# Fitting a nanobody to a LysR family regulator

The nanobody studied here covers a patch of helices and an adjoining loop on a LysR family transcriptional regulator from Klebsiella pneumoniae. The helices present hydrophobic side chains bordered by charged ones, while the loop runs from polar residues into a nonpolar stretch. All structures and binding outcomes below are predicted by computer rather than measured.

Target sequence: MQMNLFENIKIFIEIVDAGSFAQAAENLQIHRPAVTKALQQLEQESGVRLLQRTTRRLYLTPEGEEFLSSQQTVALPGRRTAGVVRAGPADPRSAAR

Starting nanobody: QVQLQESGGGLVQPGGSLRLSCAASGRPFGILAMSWFRQAPGKEREFVAVAIARGSFTFYADSVQGRFTVSRDDAKNTVYLQMNSLKPEDTAVYYCAIVSYVFGHGYTEYWGQGTQVTVSS

Modelled complex:
């Protein structure tokens, strides 16, 4: 289980970059249930929800944004735009923009 | 470009402690996760501990939970592993590994050369 951690992180990153589970599975050349399982395992290990899905959209939760935060030495383009909408500061913490 | 240098390994008696360090140089960019793996002779490399998102999320292998603590000093691009209550089965080469990720720019793994930890009477 622990040997899969980096794989699960990589898969989660691809979901975010691709903006969908289906596209992530295609890009990684793995079957779609494996993409879903990787995210579920990562959420179980972290104890939080990382993504939230509505009918047509994926959103990073505030915890998902925190999970993907990284140390950077150079300013990068603003918000994430690859089809995943960041959760706002709304209460509750859900996609409502 | 990015280079990882582990230090702090050595010989220690059972029940003892060691602190491993791993410094990333070469202007690492977008460091997401800093982690430790280990490989005992004749065994596959196994996960030990990881600190993600500046340490906000930490995970441990079951075999080290409660004895080892991972931490980061992001100002120095350094990850630490405090190893307490060491056992002979902790004997291994310990590897530092870093995941870099920047949205739109990709995912990269970097691995260190390893440092030997030997727990023996």
């Amino acid at each position: 289980m622990q040997m899969n951690l980096f794989e699960n992180i990589k898969i989660f990153i691809e979901i975010v970059d691709a903006g969908s589970f289906a596209q992530a599975a295609e890009n990684l050349q793995i079957h779609r249930p494996a993409v879903t399982k990787a995210l579920q395992q990562l959420e179980q290990e972290s104890g939080v929800r990382l993504l939230q899905r509505t009918t047509r959209r994926l959103y990073l939760t505030p915890e998902g944004e925190e999970f993907l935060s990284s140390q950077q030495t150079v300013a990068l383009p603003g918000r994430r735009t690859a089809g995943v909408v960041r959760a706002g500061p709304a209460d509750p913490r859900s996609a409502a923009r | 470009q990015v280079q990882l240098q582990e230090s702090g390994g050595g010989l220690v008696q059972p029940g003892g402690s060691l602190r491993l360090s791993c410094a990333a140089s070469g202007r690492p960019f977008g460091i997401l996760a800093m982690s430790w793996f280990r490989q005992a002779p004749g065994k596959e490399r196994e996960f030990v501990a990881v600190a993600i998102a500046r340490g906000s999320f930490t995970f441990y292998a079951d075999s080290v939970q409660g004895r080892f603590t991972v931490s980061r000093d992001d100002a120095k691009n350094t990850v630490y592993l405090q190893m307490n209550s060491l056992k002979p089965e902790d004997t291994a080469v310990y590897y530092c590994a870093i995941v870099s990720y920047v949205f739109g720019h990709g995912y990269t793994e970097y691995w260190g050369q390893g440092t030997q930890v030997t727990v023996s009477s």

## Trial 1

The binder's E109, in its CDR3 loop, rests against target F6. What follows from E109D, which keeps the charge on a shorter side chain?

Computed binding goes down sharply. D109 forms a salt bridge with target K10, but the nanobody shifts and its G30, I31 and N77 lose their hydrogen bonds to target Q71. In this setting, the shift seems to cost more than the bridge returns.

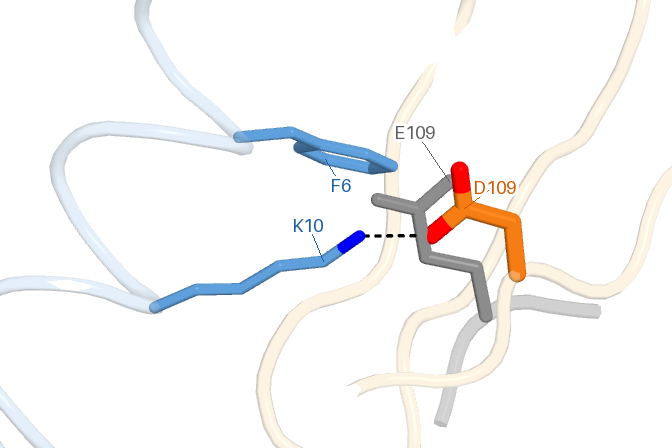
E109D beside target F6 and K10, with the old side chain gray, the new one orange and target residues blue. Dashes in these pictures mark polar contacts in a single prediction; the text follows the consensus of the predictions, so the two can differ.

## Trial 2

Binder A53, in CDR2, touches target F67. Does removing its methyl group with A53G matter?

Predicted binding is about the same, so the starting design stays. G53 only grazes the target. New contacts from binder R54 to target S70 and binder F57 to target E63 may offset losses in CDR1.

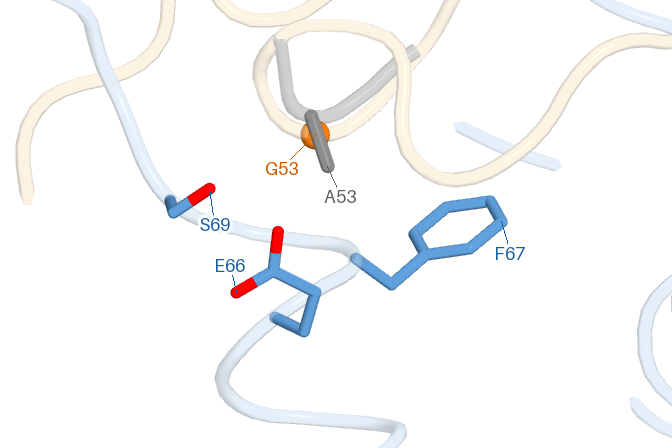
A53G with target E66, F67 and S69.

## Trial 3

What if A53W replaces that same small contact on target F67 with a bulky ring?

The variant is a far poorer predicted binder. W53 lies against target S69, S70 and Q71 instead, and binder S56 loses its hydrogen bond to target E66. Tryptophan probably cannot fit where alanine sits.

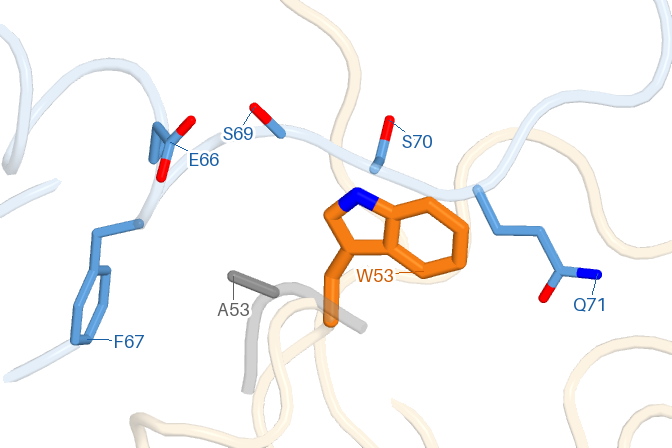
A53W with target E66, F67 and S69 through Q71.

## Trial 4

In CDR1, binder F29 leans on target V74 and L76. Can the swap F29L serve these nonpolar partners?

It is predicted to bind far worse, and the model finds no reliable placement for the nanobody. Leucine is hydrophobic too, so the ring's reach or flat shape may be what counts.

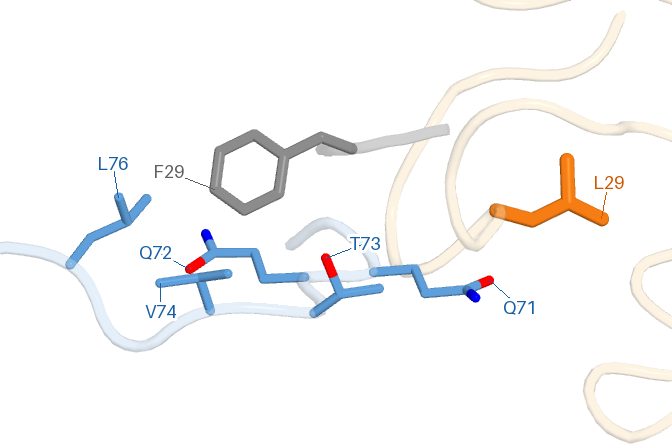
F29L overlaid on the earlier pose, with target Q71 through V74 and L76.

## Trial 5

Binder I52, in CDR2, contacts target F67. What does trimming it by a carbon, I52V, do?

Computed binding goes up, making this the best design so far. V52 still meets target F67, while binder L32, V50 and F103 gain contacts with target I13, I9 and V16, respectively. Some other contacts lapse, but the smaller residue may let the nanobody settle better against that helix.

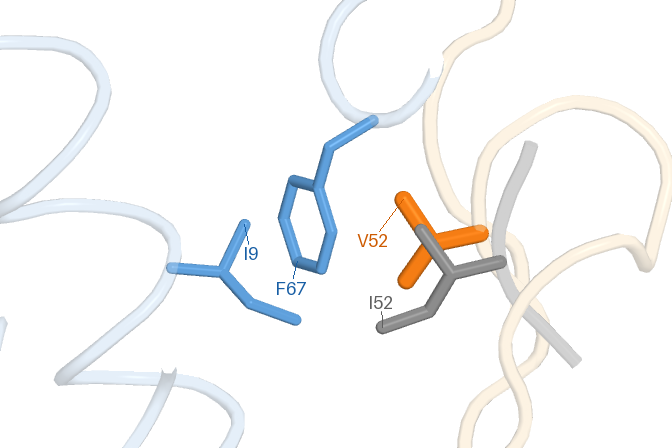
I52V with target I9 and F67.

## Trial 6

With V52 in place, binder F29 touches target L76 and shares a backbone hydrogen bond with target T73. How does F29L fare here?

Again it is much less likely to bind, by the model, and has no dependable pose. Leucine could offer the same backbone bond, which points to the side chain as the cause.

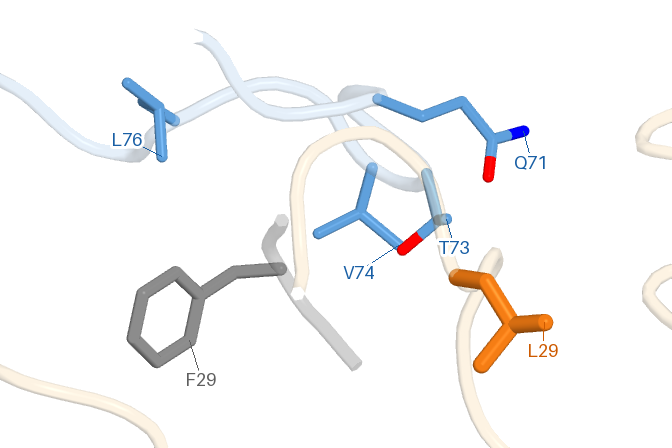
F29L overlaid on the earlier pose, with target Q71, T73, V74 and L76.

## Trial 7

Binder G30, in CDR1, skims the target loop from S70 to T73. What comes of giving it a large side chain with G30W?

Predicted binding falls steeply, and the complex is uncertain. The loop may need glycine's small size or its freedom to adopt unusual backbone angles.

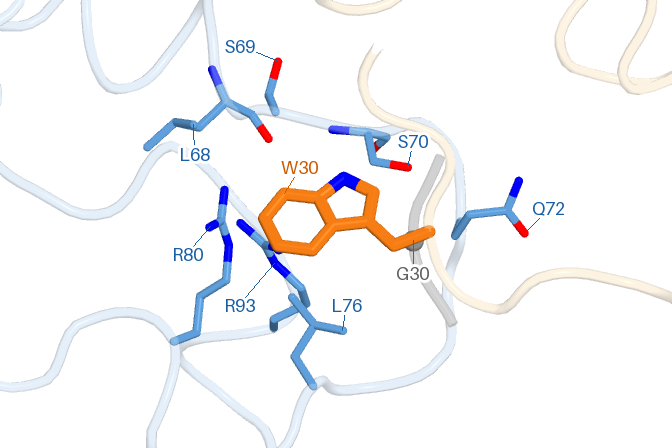
G30W with nearby target residues, including L68, S69, S70 and Q72.

## Trial 8

The backbone of binder P28, also in CDR1, hydrogen-bonds to target T73. How does the flexible, positive replacement P28R compare?

It is a much poorer predicted binder, with no trustworthy pose. Proline's rigidity plausibly holds CDR1 in shape against the target loop.

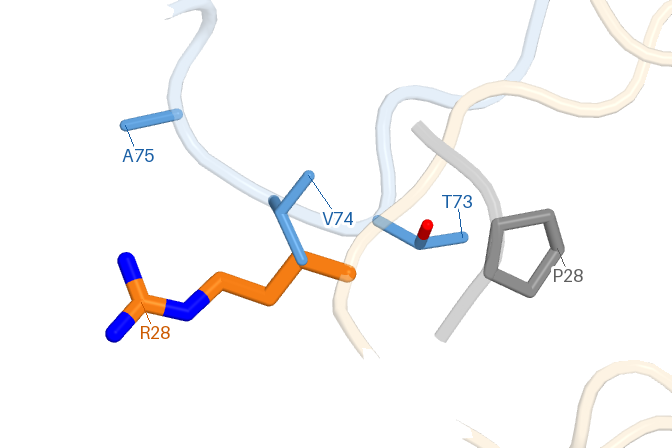
P28R overlaid on the earlier pose, with target T73, V74 and A75.

## Trial 9

Binder R27, in CDR1, only brushes target T73 and V74. What happens when R27F trades its charge for an aromatic ring?

The design is predicted to bind worse. F27 finds no lasting partner, and the losses include binder I31's backbone bond to target Q71 and binder E109's salt bridge to target K10. The effect therefore looks indirect.

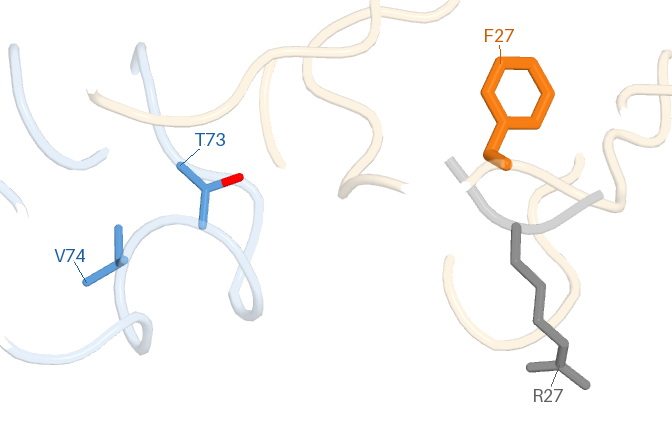
R27F with target T73 and V74.

## Trial 10

Binder S100, in CDR3, has no consistent contact with the target. Does adding a negative charge with S100D change anything?

The variant is predicted to bind better, and D100 joins V52 in the best design so far. D100 also lacks a stable partner, although binder Y107 gains target E14 as binder F103 leaves target V16. These contacts do not readily explain the improvement.

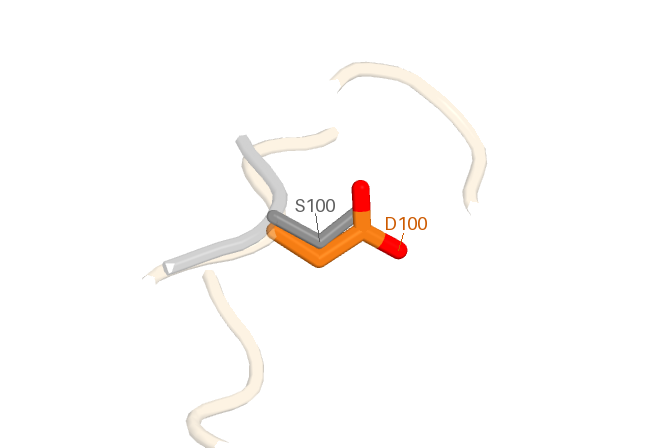
S100D, with no target residue near enough to draw.

## Trial 11

Binder F57, in CDR2, lies against target S46, E66 and F67. What does the smaller, more polar ring of F57H do?

Computed binding is essentially unchanged, and F57 stays. H57 keeps only the contact with target F67, suggesting that the others contribute little.

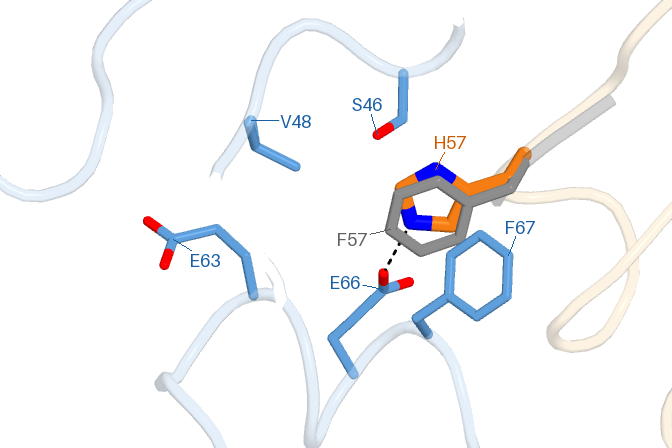
F57H with target S46, V48, E63, E66 and F67.

## Trial 12

Binder L32, in CDR1, nestles against target I13 and L68. How does this hydrophobic patch take the larger L32F?

The variant is predicted to bind far worse. F32 additionally reaches target I9 and F67, but binder A97 loses target F6 and binder Y107 loses target E14. The ring may act as a wedge, adding local contact while disturbing the wider fit.

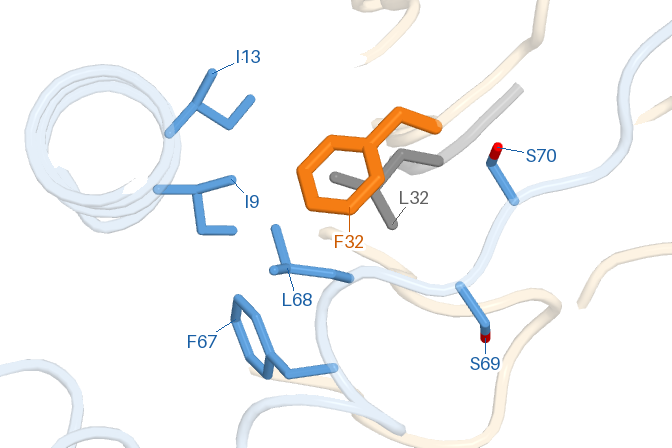
L32F with target I9, I13 and F67 through S70.

## Trial 13

Next to binder L32, which touches target I13 and L68, binder A33 grazes target I9. What do L32F and A33K do together?

Computed binding drops far below that of the best design so far, with no convincing pose. Lysine may be unwelcome beside a nonpolar patch, but L32F is already costly alone, so the share due to A33K is unclear.

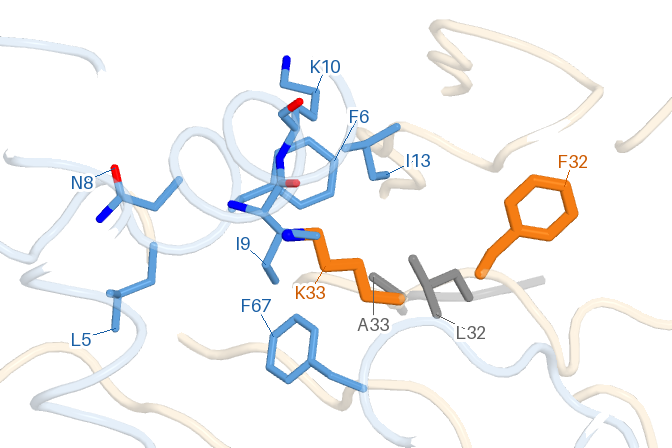
L32F and A33K overlaid on the earlier pose, with target residues including F6, I9, I13 and F67.

## Trial 14

Binder S35, in CDR1, touches target F6, and binder G106, in CDR3, lightly meets target D17. What follows from enlarging both through S35K and G106L?

By the model, the nanobody is far less likely to bind and cannot be placed reliably. A buried charge beside target F6 or crowding in CDR3 could be responsible; the trial does not separate them.

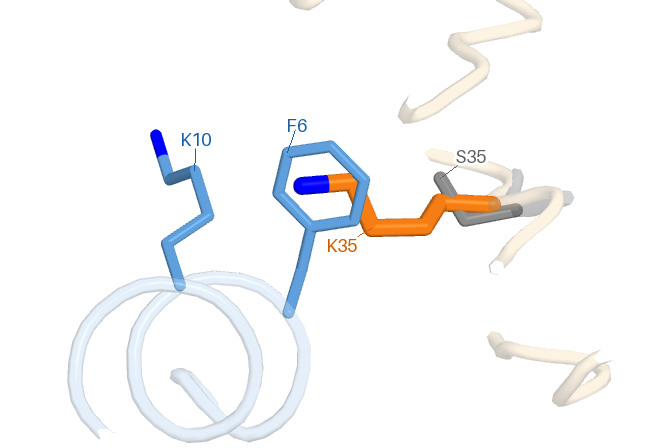
S35K overlaid on the earlier pose, with target F6 and K10.

## Trial 15

Binder I31, in CDR1, now makes only glancing contact with target S70 and Q71. How does I31Y, with its ring and hydroxyl, suit these polar neighbors?

It makes a far poorer predicted binder, without a credible pose. No contacts are available to explain this, though tyrosine may distort CDR1.

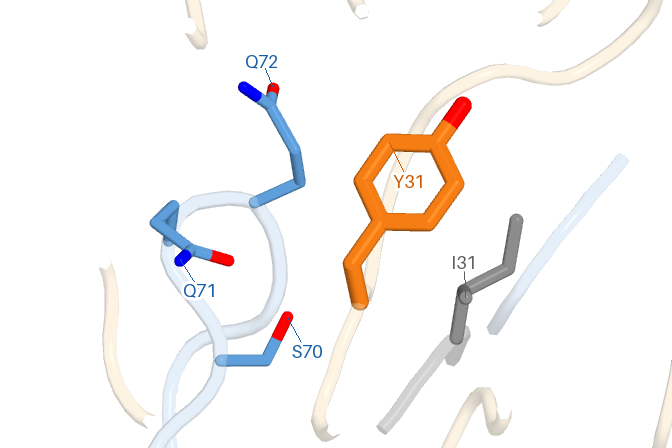
I31Y with target S70, Q71 and Q72.

## Trial 16

In CDR3, binder V99 touches target F6, while binder E109 lies against target K10 and forms a salt bridge with it. What is the result of combining V99I with E109D?

Computed binding goes up, and both swaps are kept. I99 spans target F6, I9 and K10, while D109 retains the bridge and touches F6. Binder F103 regains target V16, and binder H105 reaches target R79. Isoleucine may fill spare hydrophobic space, but neither swap is tested alone in this design. The contrast with trial 1 suggests that the effect of E109D depends on the surrounding sequence.

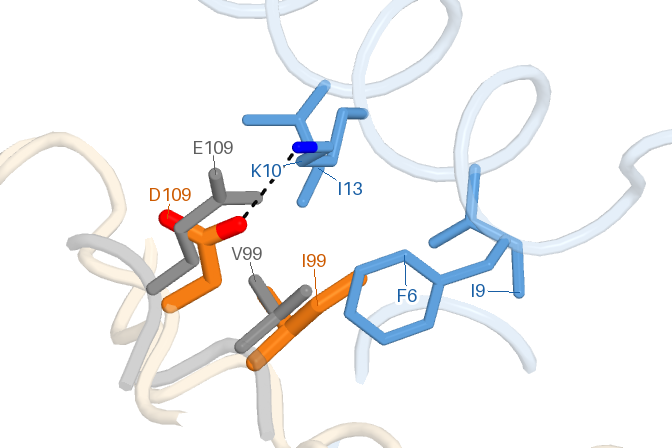
V99I and E109D with target F6, I9, K10 and I13.

## The resulting design

The best design overall carries I52V, V99I, S100D and E109D, and is predicted to bind far better than the start, with a confidently modelled interface.

Final nanobody: QVQLQESGGGLVQPGGSLRLSCAASGRPFGILAMSWFRQAPGKEREFVAVAVARGSFTFYADSVQGRFTVSRDDAKNTVYLQMNSLKPEDTAVYYCAIIDYVFGHGYTDYWGQGTQVTVSS

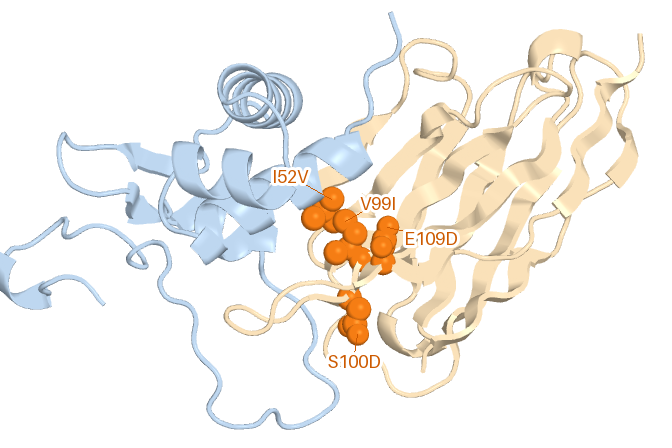
The whole final complex, with the target pale blue, the binder pale orange and side chains that differ from the start as orange spheres.

## What this target wants from a binder

The predictions favor closely fitted hydrophobic contact with the helices. Target F6 is surrounded by binder S35, F37, A97, I99, D109 and W111, while target F67 meets binder V52, A53, F57 and F59. Size matters: the model prefers valine to isoleucine at binder position 52, leucine to phenylalanine at 32, and a small residue at 53. Position 57 tolerates either phenylalanine or histidine.

In CDR3, the favored design pairs I99 with an aspartate at 109 that bridges to target K10. Binder Y101 and Y107 cover target I13, with Y101 also hydrogen-bonding to target D17. Aspartate is preferred at binder position 100 despite having no direct partner.

Along the target loop, the predictions favor keeping binder P28 and F29, whose backbones bond to target T73 while the phenyl ring covers target V74 and L76. They argue against replacing that ring with leucine, or introducing aromatic bulk at binder positions 27, 30 and 31, even though these residues make little contact themselves.